Shaping a minibinder against ribosomal silencing factor RsfS

The surface covered by this binder is a largely hydrophobic stretch of beta sheet, bordered by loops and short helices. It belongs to ribosomal silencing factor RsfS from an Omnitrophica bacterium.

The target sequence: MNASSSEVKAKVLKLLEFVLEKQANEPVILDVRKTGLSDYFIICSAPSEEQVRAIYNQVLKQCKKNKIKIYHRQDDELSCWVLLDFFDVILHVFTDEARYFYNLEYLWQPAIKMSSIPPAPKKSSKT

The starting binder, a helical protein of 65 residues: SEEEEMKELEEVLKEILELSKKMKPESAEVHEELVEGLKEDVENGVPVAPVLKVAKFIRELLRRR

Structure prediction before any mutation:
């Protein structure tokens, strides 16, 4: 798949719209192009596995409607971490608890710039 | 078991670095940093199972390249 940079960013914005339509919590965009593995991750969350599934299903529905190709998906049963792989963009939907424990946002941070798309608010209980 | 998961993690991390040899030097350096970060997470008390799941995700991204 040979999408241009503007096409990839348009896909990111569309996918962001889809998760927000189903009230995903605090979506963030990570620019992972330096990894050579993908271009962007979208990370969002929801309070329960059922709500994670609802967001996932909404995105599937909207991708079919908008003819957005999905390369791989991992979605067996109720899960605390599901993903949709669009090759140049990967959407991650976690339960709120799993998002905290897996902490992908921190893991990638030394090698990545955060996008100019507004990040989720950070909460710090101590300095 | 956690011992089995730790052995599997070590194997997956080694495979990540092997697959990374086909990548540009800048990307390979990032992969080394990711591997070191995952090792540090385990050393700092993060459970092995979620770390292993992240490692497997990275491996799958490398395999599709």
């Amino acid at each position: 798949m040979n999408a241009s940079s503007s096409e990839v960013k348009a896909k990111v914005l569309k996918l962001l719209e889809f998760v927000l339509e189903k009230q995903a919590n605090e979506p963030v965009i990570l620019d992972v192009r330096k990894t050579g593995l993908s271009d962007y991750f979208i990370i969002c969350s929801a309070p329960s596995e059922e709500q994670v599934r609802a967001i996932y299903n909404q995105v599937l529905k909207q991708c079919k409607k908008n003819k957005i190709k999905i390369y791989h998906r991992q979605d067996d049963e109720l899960s605390c971490w599901v993903l949709l792989d669009f090759f140049d963009v990967i959407l991650h939907v976690f339960t709120d608890e799993a998002r905290y424990f897996y902490n992908l946002e921190y893991l990638w941070q030394p090698a990545i710039k955060m996008s100019s798309i507004p990040p989720a608010p950070k909460k710090s209980s101590k300095t | 078991s956690e011992e089995e998961e730790m052995k599997e993690l070590e194997e997956v991390l080694k495979e990540i670095l092997e697959l990374s040899k086909k990548m540009k030097p800048e990307s390979a350096e990032v992969h080394e940093e990711l591997v070191e970060g995952l090792k540090e997470d385990v050393e700092n008390g993060v459970p092995v199972a979620p770390v292993l799941k992240v490692a497997k995700f990275i491996r799958e991204l490398l395999r599709r390249r």

Nothing was measured at the bench: every structure was predicted, and every outcome was judged from the computed interface.

At the start, the binder's third helix lay across the target's sheet residues Phe41, Trp81, Leu83, Ile90 and His92. Its second helix ran past the target's Lys34 to Leu37 segment and on to Leu107 and Trp108. Each mutant was built on the current lead, initially the starting design, and compared with it.

1. Val54Ala shortened a side chain in the binder's third helix that rested against target Trp81, Tyr102 and Leu104. The mutant ranked worse. Alanine reached only Trp81, and binder Leu38, Lys53 and Leu61 also lost some packing. In this setting, removing valine's methyl groups probably loosened the fit beyond the site itself.

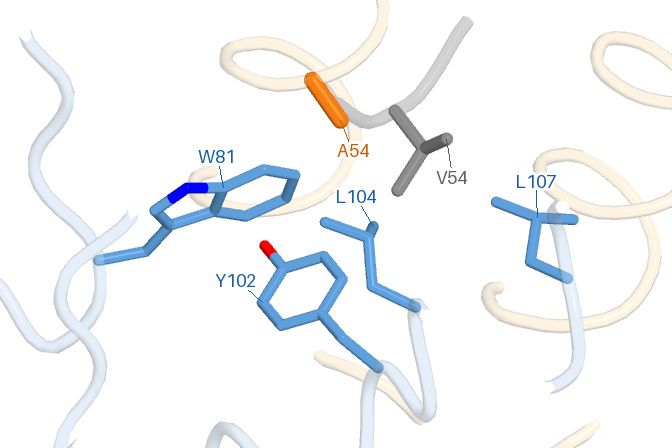
Val54Ala, with the old side chain in gray, the new one in orange, and target Trp81, Tyr102, Leu104 and Leu107 in blue. These views use one predicted model apiece and draw its polar contacts as dashes; some don't hold up in repeat predictions, and the text doesn't count them.

2. Further along that helix, Leu61Phe put an aromatic ring where leucine met target Leu37, Phe41 and Ile90. Predicted affinity fell sharply. The binder could not be placed reliably, so there were no new contacts to examine. The rigid ring may have been too bulky for the space leucine occupied.

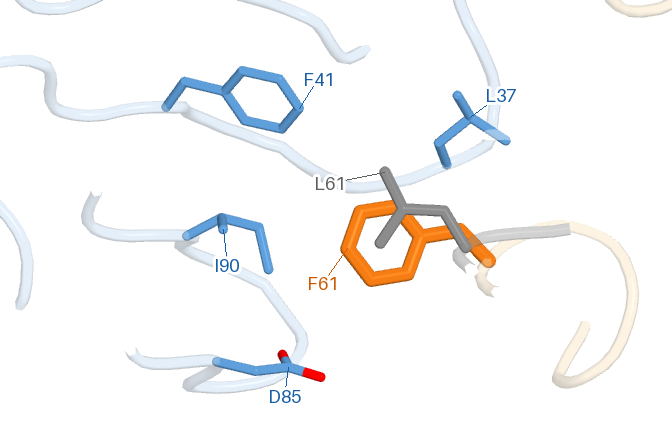
Leu61Phe beside target Leu37, Phe41, Asp85 and Ile90.

3. Phe57Tyr added a hydroxyl to the third-helix ring that sat among target Phe41, Trp81, Leu83, Ile90 and His92. This was a poorer predicted binder. Tyrosine formed a hydrogen bond to His92 and stayed against Trp81 and Leu83, but lost Phe41 and Ile90. A polar tip is costly to bury, and it plausibly kept the ring from settling against those nonpolar residues.

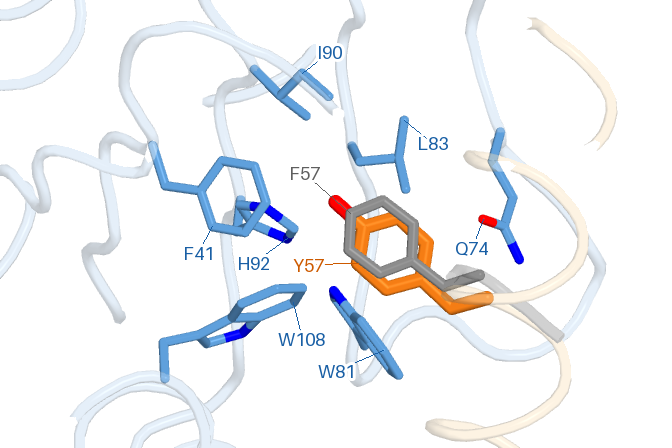
Phe57Tyr among target residues including Phe41, Trp81, Leu83, Ile90 and His92.

4. Ser27Met, Leu34Phe and Arg64Pro came together. In the binder's second helix, Ser27 had hydrogen-bonded to the backbone of target Lys34 and Thr35, while Leu34 leaned on target Leu107 and Trp108. Arg64, late in the third helix, had a salt bridge to target Asp85 and bonds to the backbone of Leu37 and Phe87. The mutant came out far behind in the prediction, with no trustworthy binding arrangement. Proline is a reasonable suspect, since it disrupts helices and cannot form a salt bridge, but the effects were not separated.

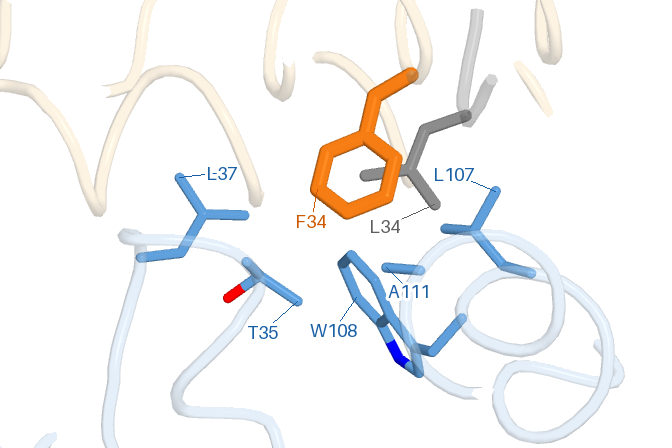
Leu34Phe with target Thr35, Leu37, Leu107, Trp108 and Ala111.

5. Lys53Asp, Leu62Tyr and Arg64Met all altered the binder's third helix. Lys53 had lain against target Trp81 and Tyr102, Leu62 had touched target Leu37, and Arg64 had paired with target Asp85. The combination was expected to hurt binding. Aspartate hydrogen-bonded to Tyr102 and the new tyrosine kept Leu37, but methionine replaced arginine's polar network with packing against target His72. Binder Ser27 also lost its hydrogen bonds. These polar losses may have outweighed the gain, though no single substitution can be blamed.

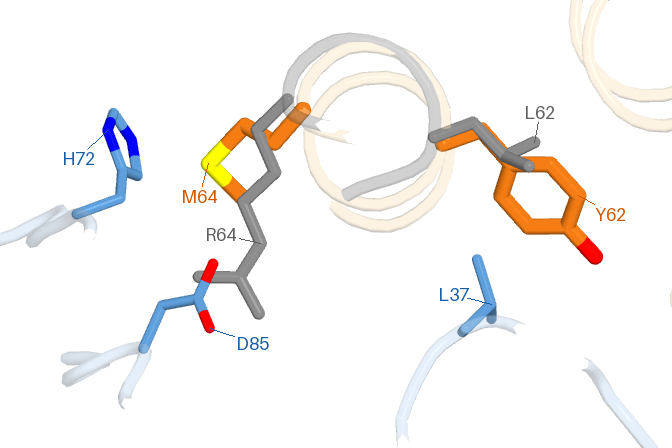
Arg64Met and Leu62Tyr near target Leu37, His72 and Asp85, with the old binder laid onto the new pose.

6. Pro50Trp, Leu61Val and Arg65His spanned the binder's third helix and tail. Proline had touched target Tyr102, leucine had met Leu37, Phe41 and Ile90, and arginine had bonded to the backbone of Gly36. Together they ranked worse. Tryptophan spread over target Cys80, Ala98, Tyr102 and Leu104, and histidine bonded to the backbone of Gly36 and Leu37, but valine retained only Leu37. One reading is that extra contact at the edge could not repay lost packing on the sheet.

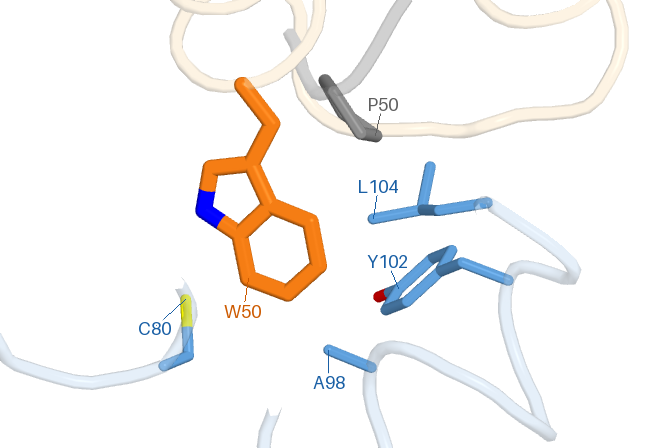
Pro50Trp alongside target Cys80, Ala98, Tyr102 and Leu104.

7. Phe57Met exchanged the binder's ring on target Phe41, Trp81, Leu83, Ile90 and His92 for a flexible chain. Predicted affinity fell. Methionine held on to Trp81 and Leu83 alone. Like tyrosine, it missed Phe41 and Ile90, suggesting that this site favors a side chain that is both broad and nonpolar.

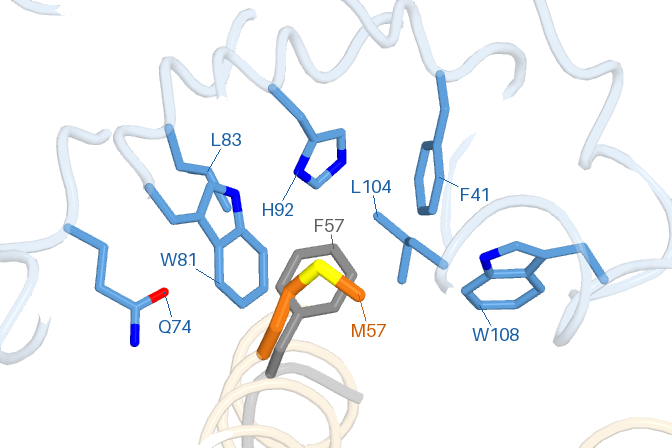
Phe57Met with target residues including Phe41, Trp81, Leu83 and His92.

8. Glu26Asp trimmed an acidic residue in the binder's second helix that only grazed target Lys34. The ranking hardly moved, and the starting design remained the current lead. Aspartate made no lasting contact, and binder Met23 slipped off target Gly36. With the charge preserved and so little contact involved, there was probably little to lose.

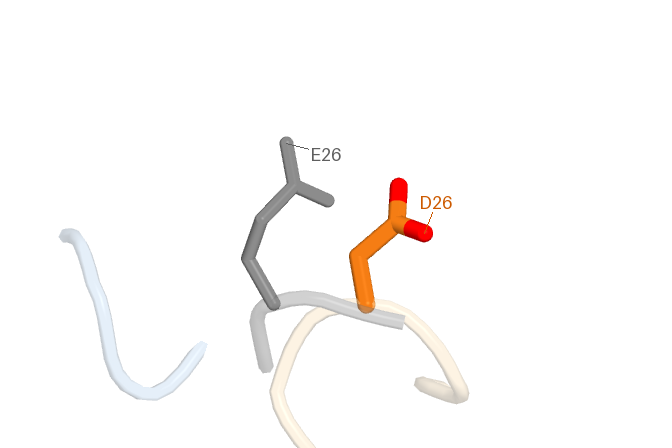
Glu26Asp, with no target residue near enough to be drawn.

9. One residue along, Ser27Tyr replaced the serine that bonded to the backbone of target Lys34 and Thr35. Predicted affinity rose, and this mutant became the current lead. Tyrosine gave up those bonds and lay across target Lys34, Thr35 and Gly36. Covering this segment may be worth more than hydrogen bonds for which water can compete.

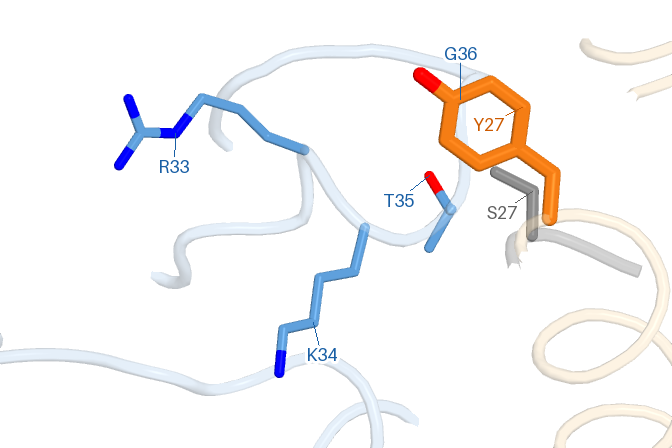
Ser27Tyr next to target Arg33, Lys34, Thr35 and Gly36.

10. Arg65Lys changed the binder's last residue, which in the current lead bonded to the backbone of target Gly36 and Leu37 and also rested on Leu37. The prediction came out about level, so arginine stayed. Lysine kept only the bond to Gly36. The other contacts perhaps contributed little, as is common at a mobile chain end.

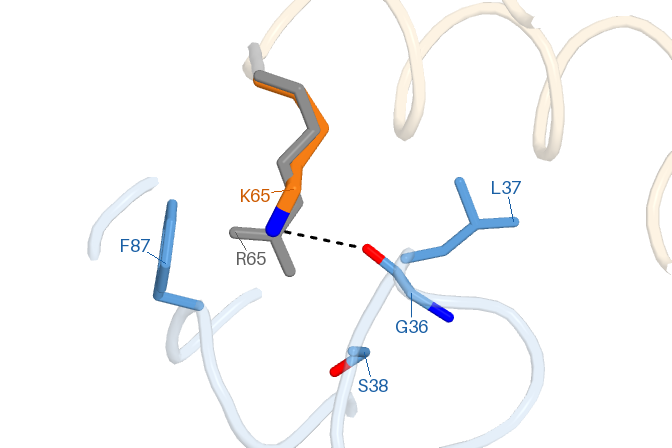
Arg65Lys with target Gly36, Leu37, Ser38 and Phe87.

11. Val46Lys fell in the loop between the binder's second and third helices, where valine had no persistent contact with the target. The result was a better predicted binder, and the substitution was carried forward. Lysine hydrogen-bonded to the backbone of target Phe101. Its length and terminal amine likely let it reach a carbonyl oxygen that valine could not use.

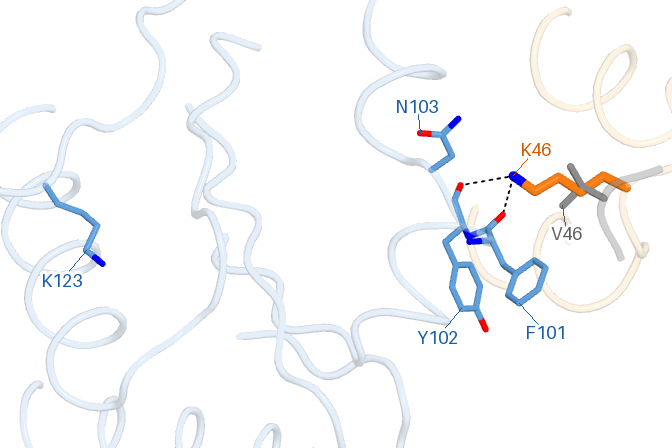
Val46Lys near target Phe101, Tyr102, Asn103 and Lys123.

12. Asp41Gln, Lys53Asp and Leu62Met were combined. Binder Asp41, in the second helix, had no regular partner, whereas Lys53 touched target Trp81 and Tyr102, and Leu62 touched target Leu37. The mutant came out ahead in the prediction and became the current lead. Glutamine brushed target Tyr102, Asn103 and Leu107, the new aspartate hydrogen-bonded to Tyr102, and methionine kept Leu37. Binder Arg64 moved from target Phe87 to His72, and binder Arg65 gained a salt bridge to target Asp85. The added polar contacts may explain the gain, but the credit belongs to the set. Lys53Asp had also appeared in mutant 5, which had different companion substitutions and ranked worse.

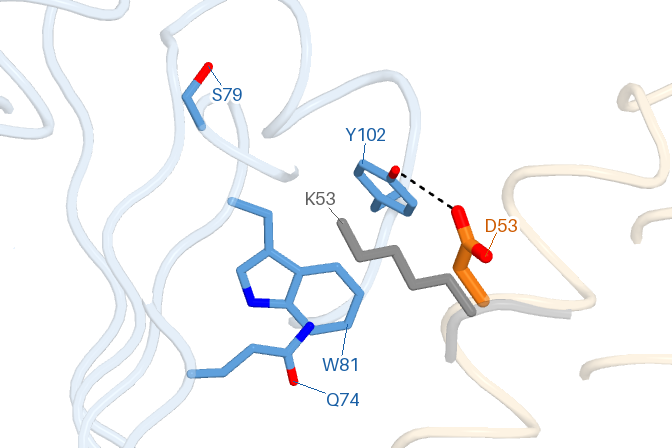
Lys53Asp beside target Gln74, Ser79, Trp81 and Tyr102.

13. Lys7Glu, Pro50Phe and Val54Ser changed the binder's first and third helices. Lys7 had no stable target contact, Pro50 by now lay against target Phe101 and Tyr102, and Val54 still met target Trp81, Tyr102 and Leu104. Predicted affinity was about unchanged, and none was kept. Glutamate found no partner, phenylalanine matched proline's contacts, and serine only skimmed its neighbors. Binder Phe57 and Leu61 picked up target Trp108, while some contacts elsewhere were lost. That repacking may have cushioned the smaller side chain, but the contacts do not settle why serine was tolerated here when alanine alone was not.

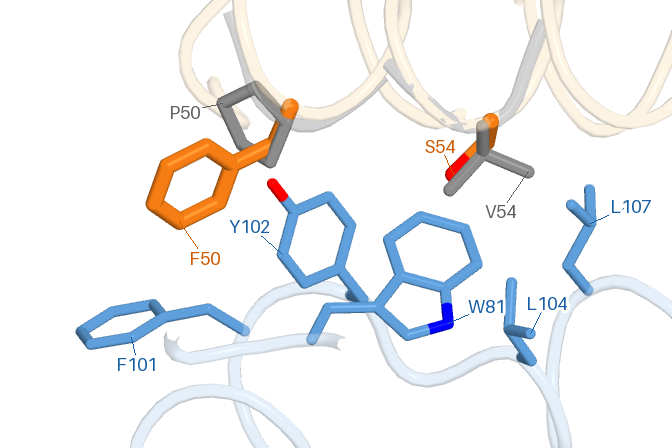
Val54Ser and Pro50Phe with target Trp81, Phe101, Tyr102, Leu104 and Leu107.

14. Tyr27Thr, Pro50Tyr and Met62Phe replaced binder residues that covered, respectively, target Lys34 to Gly36, Phe101 and Tyr102, and Leu37. This mutant ranked about even with the current lead, which stayed in place. Threonine touched only target Thr35, the new rings kept their predecessors' partners, and binder Val54 lost target Leu104. These sites seem to accept varied sizes, although a loss at one could have masked a gain at another.

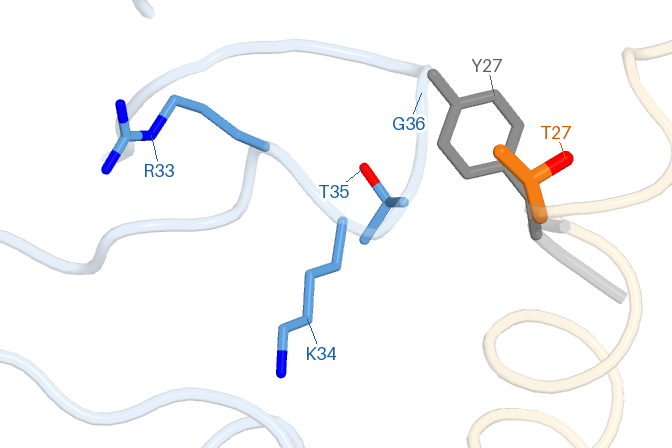
Tyr27Thr alongside target Arg33, Lys34, Thr35 and Gly36.

15. Pro50Phe was tried alone, replacing the binder proline that rested on target Phe101 and Tyr102. It was expected neither to help nor to hurt appreciably, and proline was retained. The larger ring reached the same partners and apparently added little. This also made it a less likely source of compensation for serine in mutant 13.

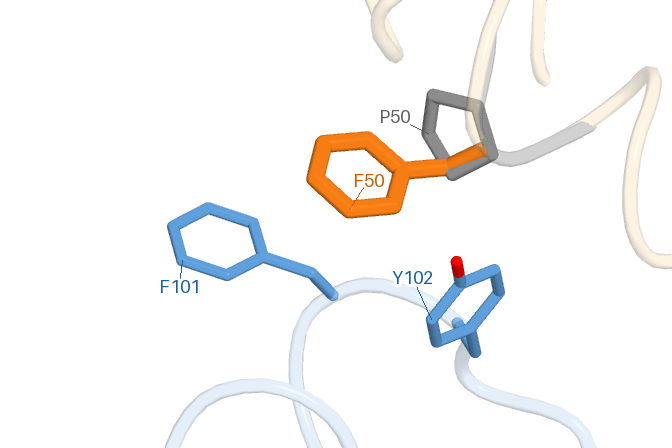
Pro50Phe with target Phe101 and Tyr102.

16. Val54Phe enlarged the binder side chain nestled against target Trp81, Tyr102 and Leu104. The mutant ranked far worse. The ring kept Trp81 and Leu104 and reached target Leu107 and Trp108, but lost Tyr102. It probably crowded the space between helix and target, so touching additional residues did not mean a better fit.

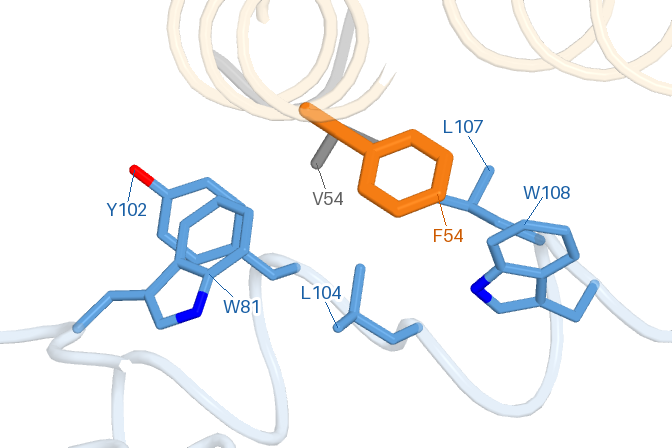
Val54Phe among target Trp81, Tyr102, Leu104, Leu107 and Trp108.

The best design overall was mutant 12, carrying Ser27Tyr, Asp41Gln, Val46Lys, Lys53Asp and Leu62Met. It ranked far better than the start, and its interface was predicted with confidence.

Its sequence: SEEEEMKELEEVLKEILELSKKMKPEYAEVHEELVEGLKEQVENGKPVAPVLDVAKFIRELMRRR

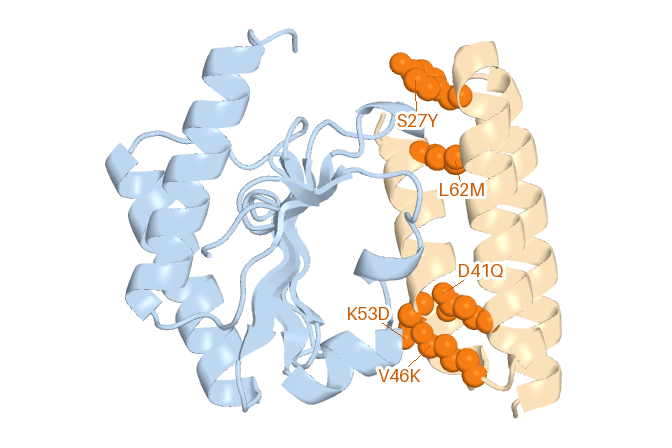
The whole final complex, with the target in pale blue, the binder in pale orange, and side chains that differ from the start as orange spheres.

Against this surface of RsfS, the predictions favor a closely fitted hydrophobic core on the binder's third helix. That means phenylalanine at 57 over the target's sheet, leucine at 61 against target Leu37, Phe41 and Ile90, and a compact residue such as valine at 54. Binder Leu34, Leu38 and Ile58 extend this patch over target Leu107 and Trp108, though none was tested alone.

Around the core, the predictions favor a side chain at binder position 27 that covers target Lys34 to Gly36, as tyrosine did, and a long hydrogen-bond donor at 46 that reaches the backbone of target Phe101. Binder Asp53, bonded to target Tyr102, was favored as part of a set with Gln41 and Met62. Arginine at 64, paired with target Asp85, looks worth keeping, although it was only ever replaced alongside other residues. Binder positions 26, 50, 62 and 65 appear more forgiving.

The predictions argue most strongly against phenylalanine at binder position 54 or 61, and also against adding a hydroxyl to the ring at 57 or trading it for a flexible chain. They favor preserving the fit of the core and adding contacts around its rim.